User: The target is a bacterial polymerase nucleotidyl transferase domain-containing protein, and the binder is a 68-residue minibinder.

Target sequence: MPVGKKQVNQYLKAYINRLTTDLSPCKVILYGSLAKDTYRLGESDIDLLVVSKKFEAMDEDERFDYLYKKTTGFPLDWHVYGLTPKEAANISPLNTLSEALRTGKILVE

Starting design: NNKLLIRFVNYRFRRVIRKIAKKLGIPISSEEMKEYVKILRYIAQQMSDEDLERLSKIFDEIYKKIKQ

Predicted complex (target, then binder):
């Protein structure tokens, strides 16, 4: 299904609203090509990092299933990962996610 | 080994498998995915952090190739 750049922003906003309903208080960080204005429709991911204490009650399989299920109806290439605040505070500098935490665009906090 | 790094590698693996399944029109059950991830987690636990970062990038590259 072809998607325009206006639609990408509409889907992103709708997805984030869906997440904040369940996960607030939370931080949602956009990184990767969309955050750097190099996003290419059909080629690029939507890269999000979601930080919420609510993830303490979910193991990695449950987090993946939750975040993926919430993309239903928004046909983009989602790359969405969830951490607790403790996990975010202890992430290795070698981990790709450390850059997202340091320099990503905060969409919700 | 870095537990969060292993979890991120497994996350990228899941994305690759799900994308392949979608492209092929083959459903993958939650139980099948958990089995695949379990095997990769066991292997990843024996890898150095440097090799885990390389594997994470390989899965990302595979994902990008599949979606083209």
């Amino acid at each position: 299904m072809p998607v325009g750049k206006k639609q990408v922003n509409q889907y992103l906003k709708a997805y984030i609203n869906r997440l904040t309903t369940d996960l607030s208080p939370c931080k949602v960080i956009l990184y990767g090509s969309l955050a750097k204005d190099t996003y290419r429709l059909g080629e690029s991911d939507i890269d999000l990092l979601v930080v919420s204490k609510k993830f303490e009650a979910m193991d990695e399989d449950e987090r993946f299933d939750y975040l993926y299920k919430k993309t239903t109806g928004f046909p983009l290439d989602w790359h969405v990962y969830g951490l607790t605040p403790k996990e975010a505070a202890n992430i290795s500098p070698l981990n790709t996610l450390s850059e997202a935490l340091r320099t990503g665009k905060i969409l919700v906090e | 080994n870095n537990k969060l790094l292993i979890r991120f590698v497994n996350y990228r693996f899941r994305r690759v498998i799900r994308k392949i399944a979608k492209k092929l029109g083959i459903p993958i059950s939650s139980e099948e995915m958990k089995e695949y991830v379990k095997i990769l987690r066991y292997i990843a636990q024996q890898m150095s952090d440097e090799d885990l970062e390389r594997l994470s990038k390989i899965f990302d590259e595979i994902y990008k190739k599949i979606k083209q």

How does the binder sit?

Advisor: Its first helix lies across the target's Phe64 and the strand carrying His79 and Tyr81. Its third helix reaches the target's acidic loop residues Glu43, Asp45 and Asp77. All structures and binding changes here are computed predictions, not laboratory measurements.

User: The first round changes the binder's arginine 7 to glutamine, arginine 41 to leucine, glutamate 53 to lysine and lysine 67 to arginine. In that order, the old residues contact target Glu87, Glu60, Leu94 and the acidic loops. What happens?

Advisor: The modelled interaction gets weaker, and no reliable pose emerges. Losing the arginines' salt bridges may matter, but no substitution is isolated.

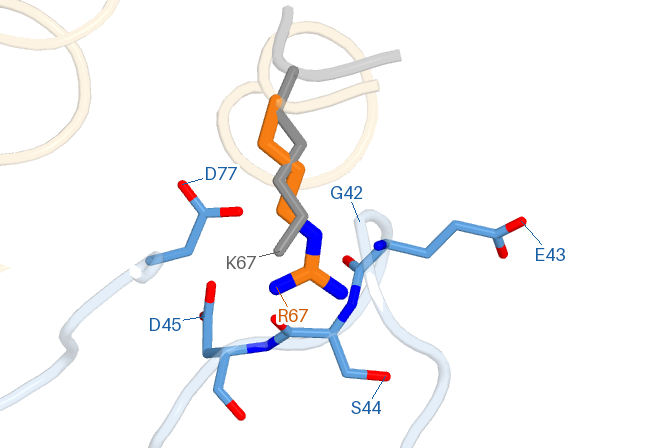
Lysine 67 to arginine, overlaid on the earlier pose near target Glu43, Asp45 and Asp77, with the old side chain gray, the new orange and target residues blue. The close-ups each come from a single predicted structure, whose polar contacts are dashed; a bond that most other predictions lack is treated as absent in the text.

User: What about leucine 4 to asparagine with arginine 12 to phenylalanine? Leu4 rests on target Glu87 and Ile91, while Arg12 grazes target His79 and Thr96.

Advisor: The pair is predicted to destabilize the complex, leaving its placement uncertain. Asparagine may suit the hydrophobic Ile91 poorly.

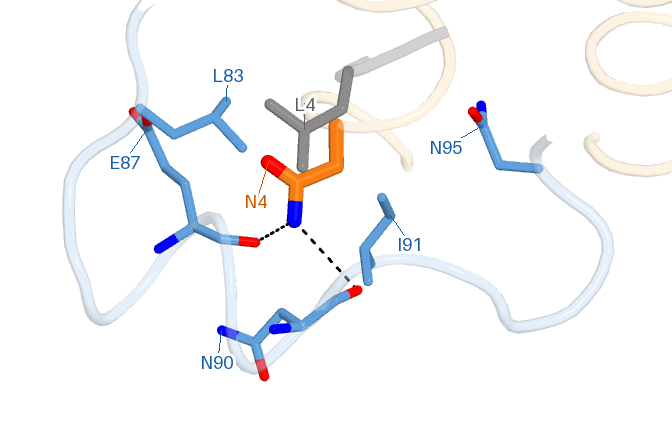
Leucine 4 to asparagine, near target Glu87 and Ile91.

User: And glutamate 53 to aspartate, where the third helix leans on target Leu94?

Advisor: The modelled interaction is essentially unchanged. The shorter acid only brushes target Leu94 and Thr96, so glutamate's packing probably adds little.

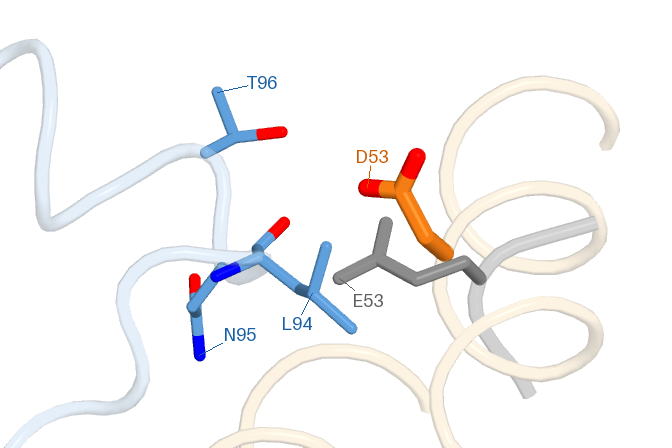
Glutamate 53 to aspartate, near target Leu94 and Thr96.

User: Next come phenylalanine 8 to serine and lysine 19 to asparagine. Phe8 lies against target His79, Tyr81 and Leu97, and Lys19 pairs with target Asp77.

Advisor: Predicted stability stays about level, and neither is kept. The binder adopts a different pose, with Ser8 skimming target Tyr68 and Asn19 hydrogen-bonding to target Asp61, so this says little about the original site.

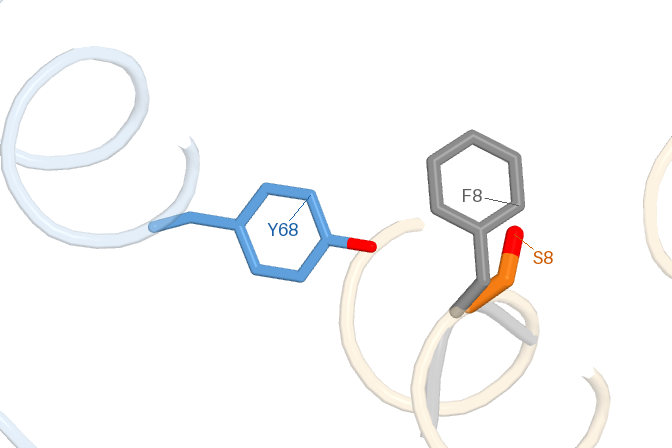
Phenylalanine 8 to serine near target Tyr68, with the old binder overlaid on the new pose.

User: What of phenylalanine 8 to glycine, arginine 12 to proline, arginine 18 to asparagine and lysine 67 to glutamine? Beyond the contacts already described, Arg18 covers target Phe64 and Tyr68.

Advisor: These are predicted to destabilize the complex, with no dependable pose. Glycine and proline could disrupt the first helix, and glutamine cannot form Lys67's salt bridges.

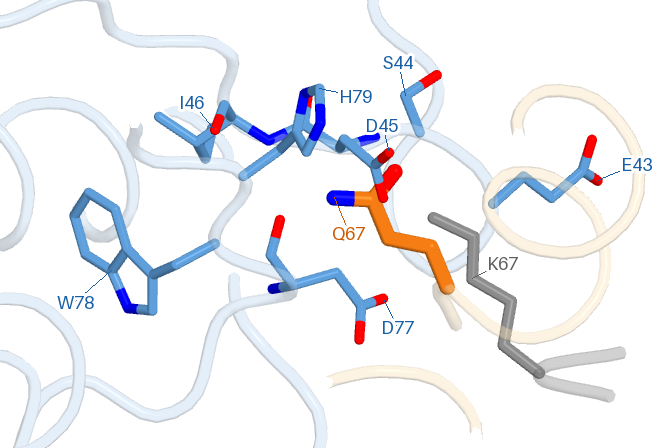
Lysine 67 to glutamine, overlaid on the earlier pose near target Asp45 and Asp77.

User: Suppose glutamate 53 to leucine, beside target Leu94, accompanies lysine 67 to arginine, at the acidic loops?

Advisor: The modelled interaction gets stronger, making this the best design so far. Arg67 retains the salt bridges to target Asp45 and Asp77, while Leu53 just brushes target Leu94. An apolar neighbor may suit that leucine, though either substitution could be responsible.

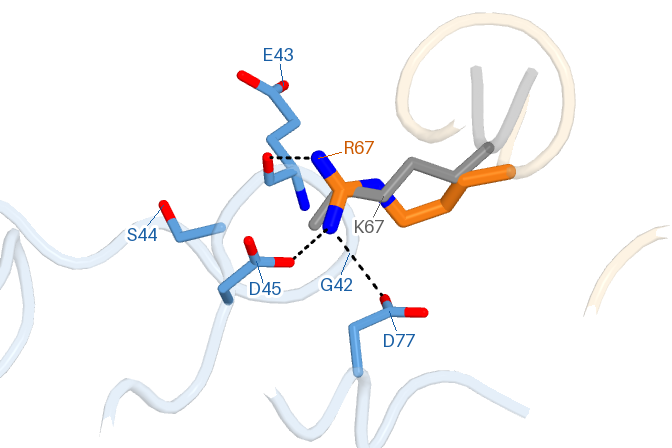
Lysine 67 to arginine, near target Glu43, Asp45 and Asp77.

User: On that design, how do leucine 4 to arginine and arginine 12 to methionine fare? Leu4 still meets target Glu87 and Ile91, and Arg12 grazes target His79.

Advisor: Together they are predicted to destabilize the complex. The pose changes, Arg4 skims target Thr72, and Met12 finds no lasting partner. Losing leucine's hydrophobic contact may again contribute.

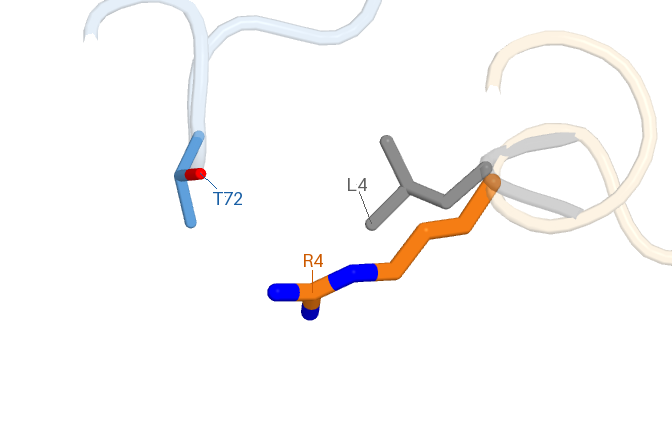
Leucine 4 to arginine near target Thr72, with the old binder overlaid on the new pose.

User: And asparagine 10 to leucine, a first-helix position that hardly reaches target Glu60?

Advisor: This is predicted to stabilize the complex and is carried forward. Leu10 hardly reaches Glu60 either, and binder Tyr11 loses contact with target Tyr68, so contacts don't explain the gain. Leucine's greater helix propensity might.

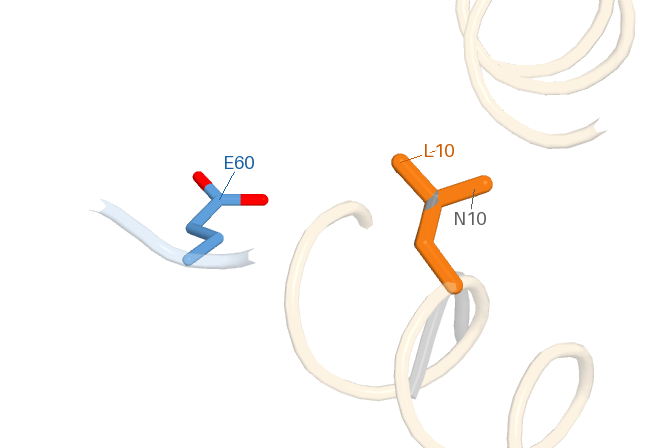
Asparagine 10 to leucine, near target Glu60.

User: Now take asparagine 2 to aspartate and phenylalanine 8 to tyrosine. Asn2, in a loop, grazes target Ser92, and Phe8 sits on target His79, Tyr81 and Leu97.

Advisor: The modelled interaction gets stronger, and both join the best design so far. Asp2 hydrogen-bonds to Ser92, while Tyr8 preserves the ring's packing and adds a hydrogen bond to His79. Either bond could help.

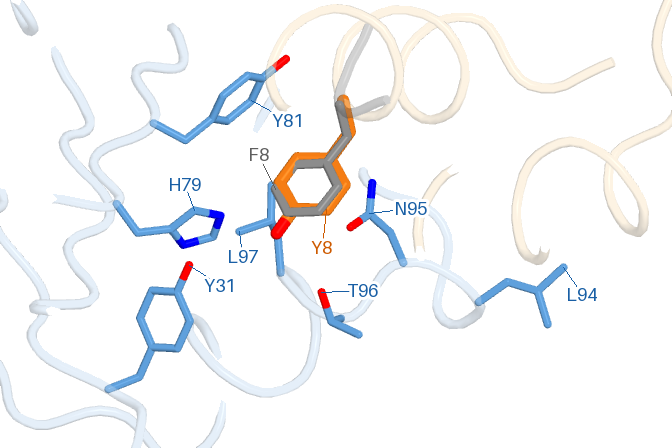
Phenylalanine 8 to tyrosine, near target His79, Tyr81 and Leu97.

User: What follows from tyrosine 8 to aspartate, at that same patch, with arginine 67 to lysine, which currently bridges target Asp45 and Asp77?

Advisor: The modelled interaction gets much weaker. Asp8 scarcely reaches target His79 and Tyr81, and Lys67 bridges only Asp77. Binder Arg7 and Lys19 also lose salt bridges. A small acid probably cannot replace the ring in this pose.

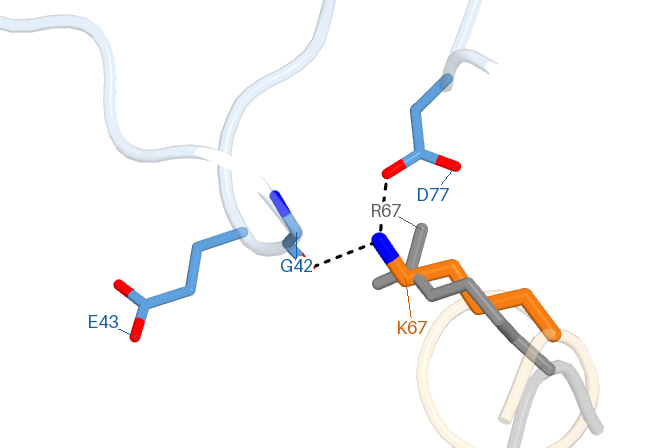
Arginine 67 to lysine near target Glu43 and Asp77, with the old binder overlaid on the new pose.

User: How about arginine 7 to glycine and leucine 53 to glutamine? Arg7 lies on target Glu60 and pairs with target Glu87, while Leu53 brushes target Leu94.

Advisor: They are predicted to destabilize the complex greatly. Gln53 hydrogen-bonds to Leu94's backbone, but Gly7 forfeits the salt bridge and may loosen the helix. Their effects aren't separated here.

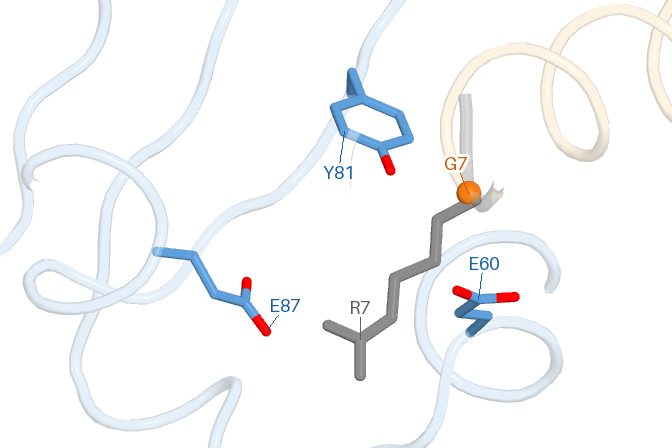
Arginine 7 to glycine, near target Glu60, Tyr81 and Glu87.

User: Another round combines leucine 5 to threonine, arginine 18 to methionine, lysine 34 to tyrosine and arginine 67 to histidine. Leu5 grazes target Asn95, Arg18 contacts target Phe64, Asp65 and Tyr68, Lys34 rests on target Asp61, and Arg67 holds the acidic loops.

Advisor: A large destabilization is predicted, without a trustworthy pose. Stripping positive charge from opposite an acidic surface is a plausible cause.

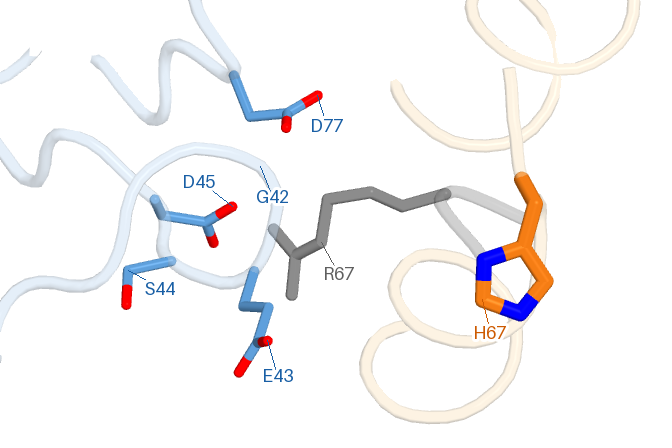
Arginine 67 to histidine, overlaid on the earlier pose near target Asp45 and Asp77.

User: What about tyrosine 8 to glutamate, arginine 18 to leucine, leucine 53 to glutamine and arginine 67 to lysine? These face the target's His79, Phe64, Leu94 and acidic loops, respectively.

Advisor: The modelled interaction gets far weaker. Glu8 trades the ring's packing for a hydrogen bond to target Thr96, and Gln53 bonds to target Leu94's backbone. Leu18 and Lys67 lose the bridges to target Asp65 and Asp45. Several of these changes could contribute.

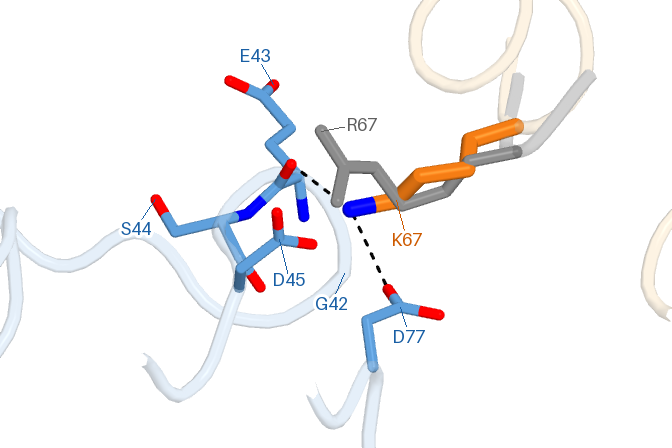
Arginine 67 to lysine, near target Glu43, Asp45 and Asp77.

User: And leucine 53 to glutamine alone, given its light touch on target Leu94?

Advisor: That is predicted to destabilize the complex severely. Gln53 makes no persistent contact, and binder Tyr8 loses its hydrogen bond to target His79. The contacts hardly explain so large a drop, but this substitution could account for much of the loss in both earlier rounds containing it.

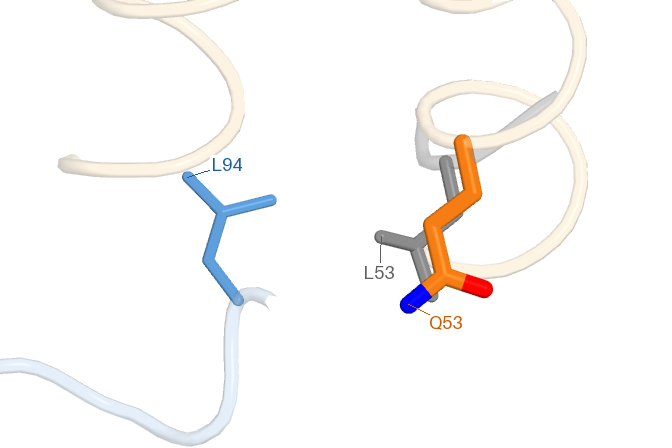
Leucine 53 to glutamine, near target Leu94.

User: What does tyrosine 11 to serine do? This first-helix ring lies among target Phe64, His79, Val80 and Tyr81, hydrogen-bonding to Val80's backbone.

Advisor: The modelled interaction gets much weaker. Ser11 bonds to His79 and touches Tyr81 but loses Phe64 and Val80, and binder Tyr8's contacts suffer too. Serine is probably too small to fill this site.

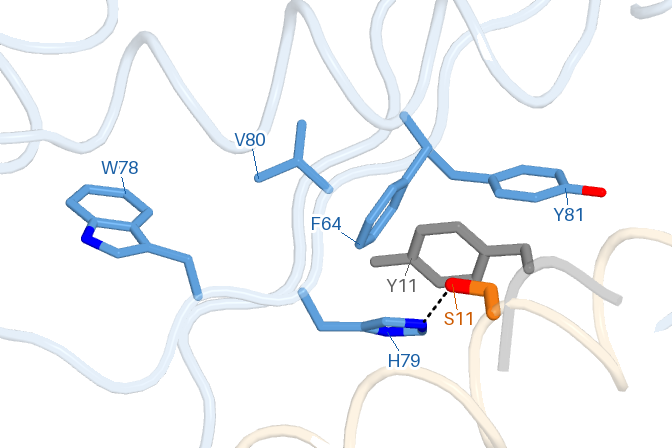
Tyrosine 11 to serine, near target Phe64, His79, Val80 and Tyr81.

User: Consider tyrosine 11 to phenylalanine at that site, with arginine 18 to leucine, aspartate 60 to glutamine and arginine 67 to lysine. Arg18 contacts target Phe64, Asp65 and Tyr68, while Asp60 sits near target Asp45, which Arg67 bridges.

Advisor: The set is predicted to stabilize the complex and is kept. Phe11 loses the backbone bond but retains the packing and adds target Tyr68. Gln60 replaces a like-charge approach with a hydrogen bond to target Asp45. Leu18 stays on target Phe64, and Lys67 pairs with target Asp77. Better packing and less repulsion may both help, though neither is isolated.

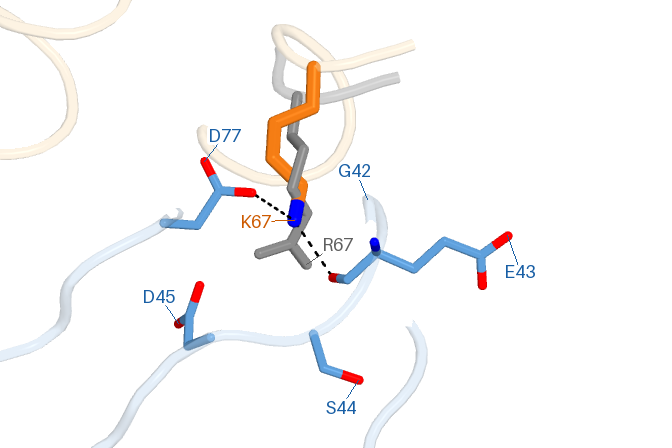
Arginine 67 to lysine, near target Glu43, Asp45 and Asp77.

User: Which design is best overall?

Advisor: That last one, predicted to bind far more strongly than the start, with a confidently modelled interface. It carries Asp2, Tyr8, Leu10, Phe11, Leu18, Leu53 and Gln60, with position 67 back to lysine.

Final design: NDKLLIRYVLFRFRRVILKIAKKLGIPISSEEMKEYVKILRYIAQQMSDEDLLRLSKIFQEIYKKIKQ

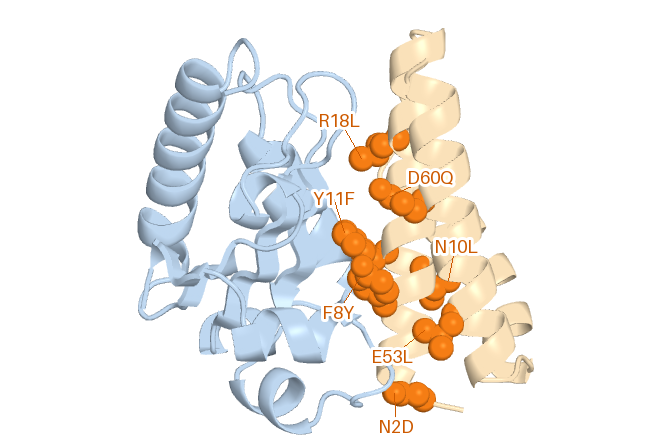
The final complex, with the target pale blue, the binder pale orange and side chains differing from the start as orange spheres.

User: So what does this target want from a binder?

Advisor: The predictions favor aromatic rings at binder positions 8 and 11, against the target's His79 strand, Leu97 and Phe64. Positive side chains surround them: binder Arg7, Arg14, Arg15 and Lys19 pair with target Glu87, Asp61, Asp45 and Asp77, respectively, and lysine or arginine at 67 meets the acidic loops. Leucine is favored at binder position 10 and, less certainly, at 4 and 53, as is a neutral side chain at 60.

The clearest substitutions to avoid are serine at 11 and glutamine at 53. Evidence from combined substitutions also argues against acids at 8, losing the positive charge at 7 or 67, and glycine or proline in the first helix.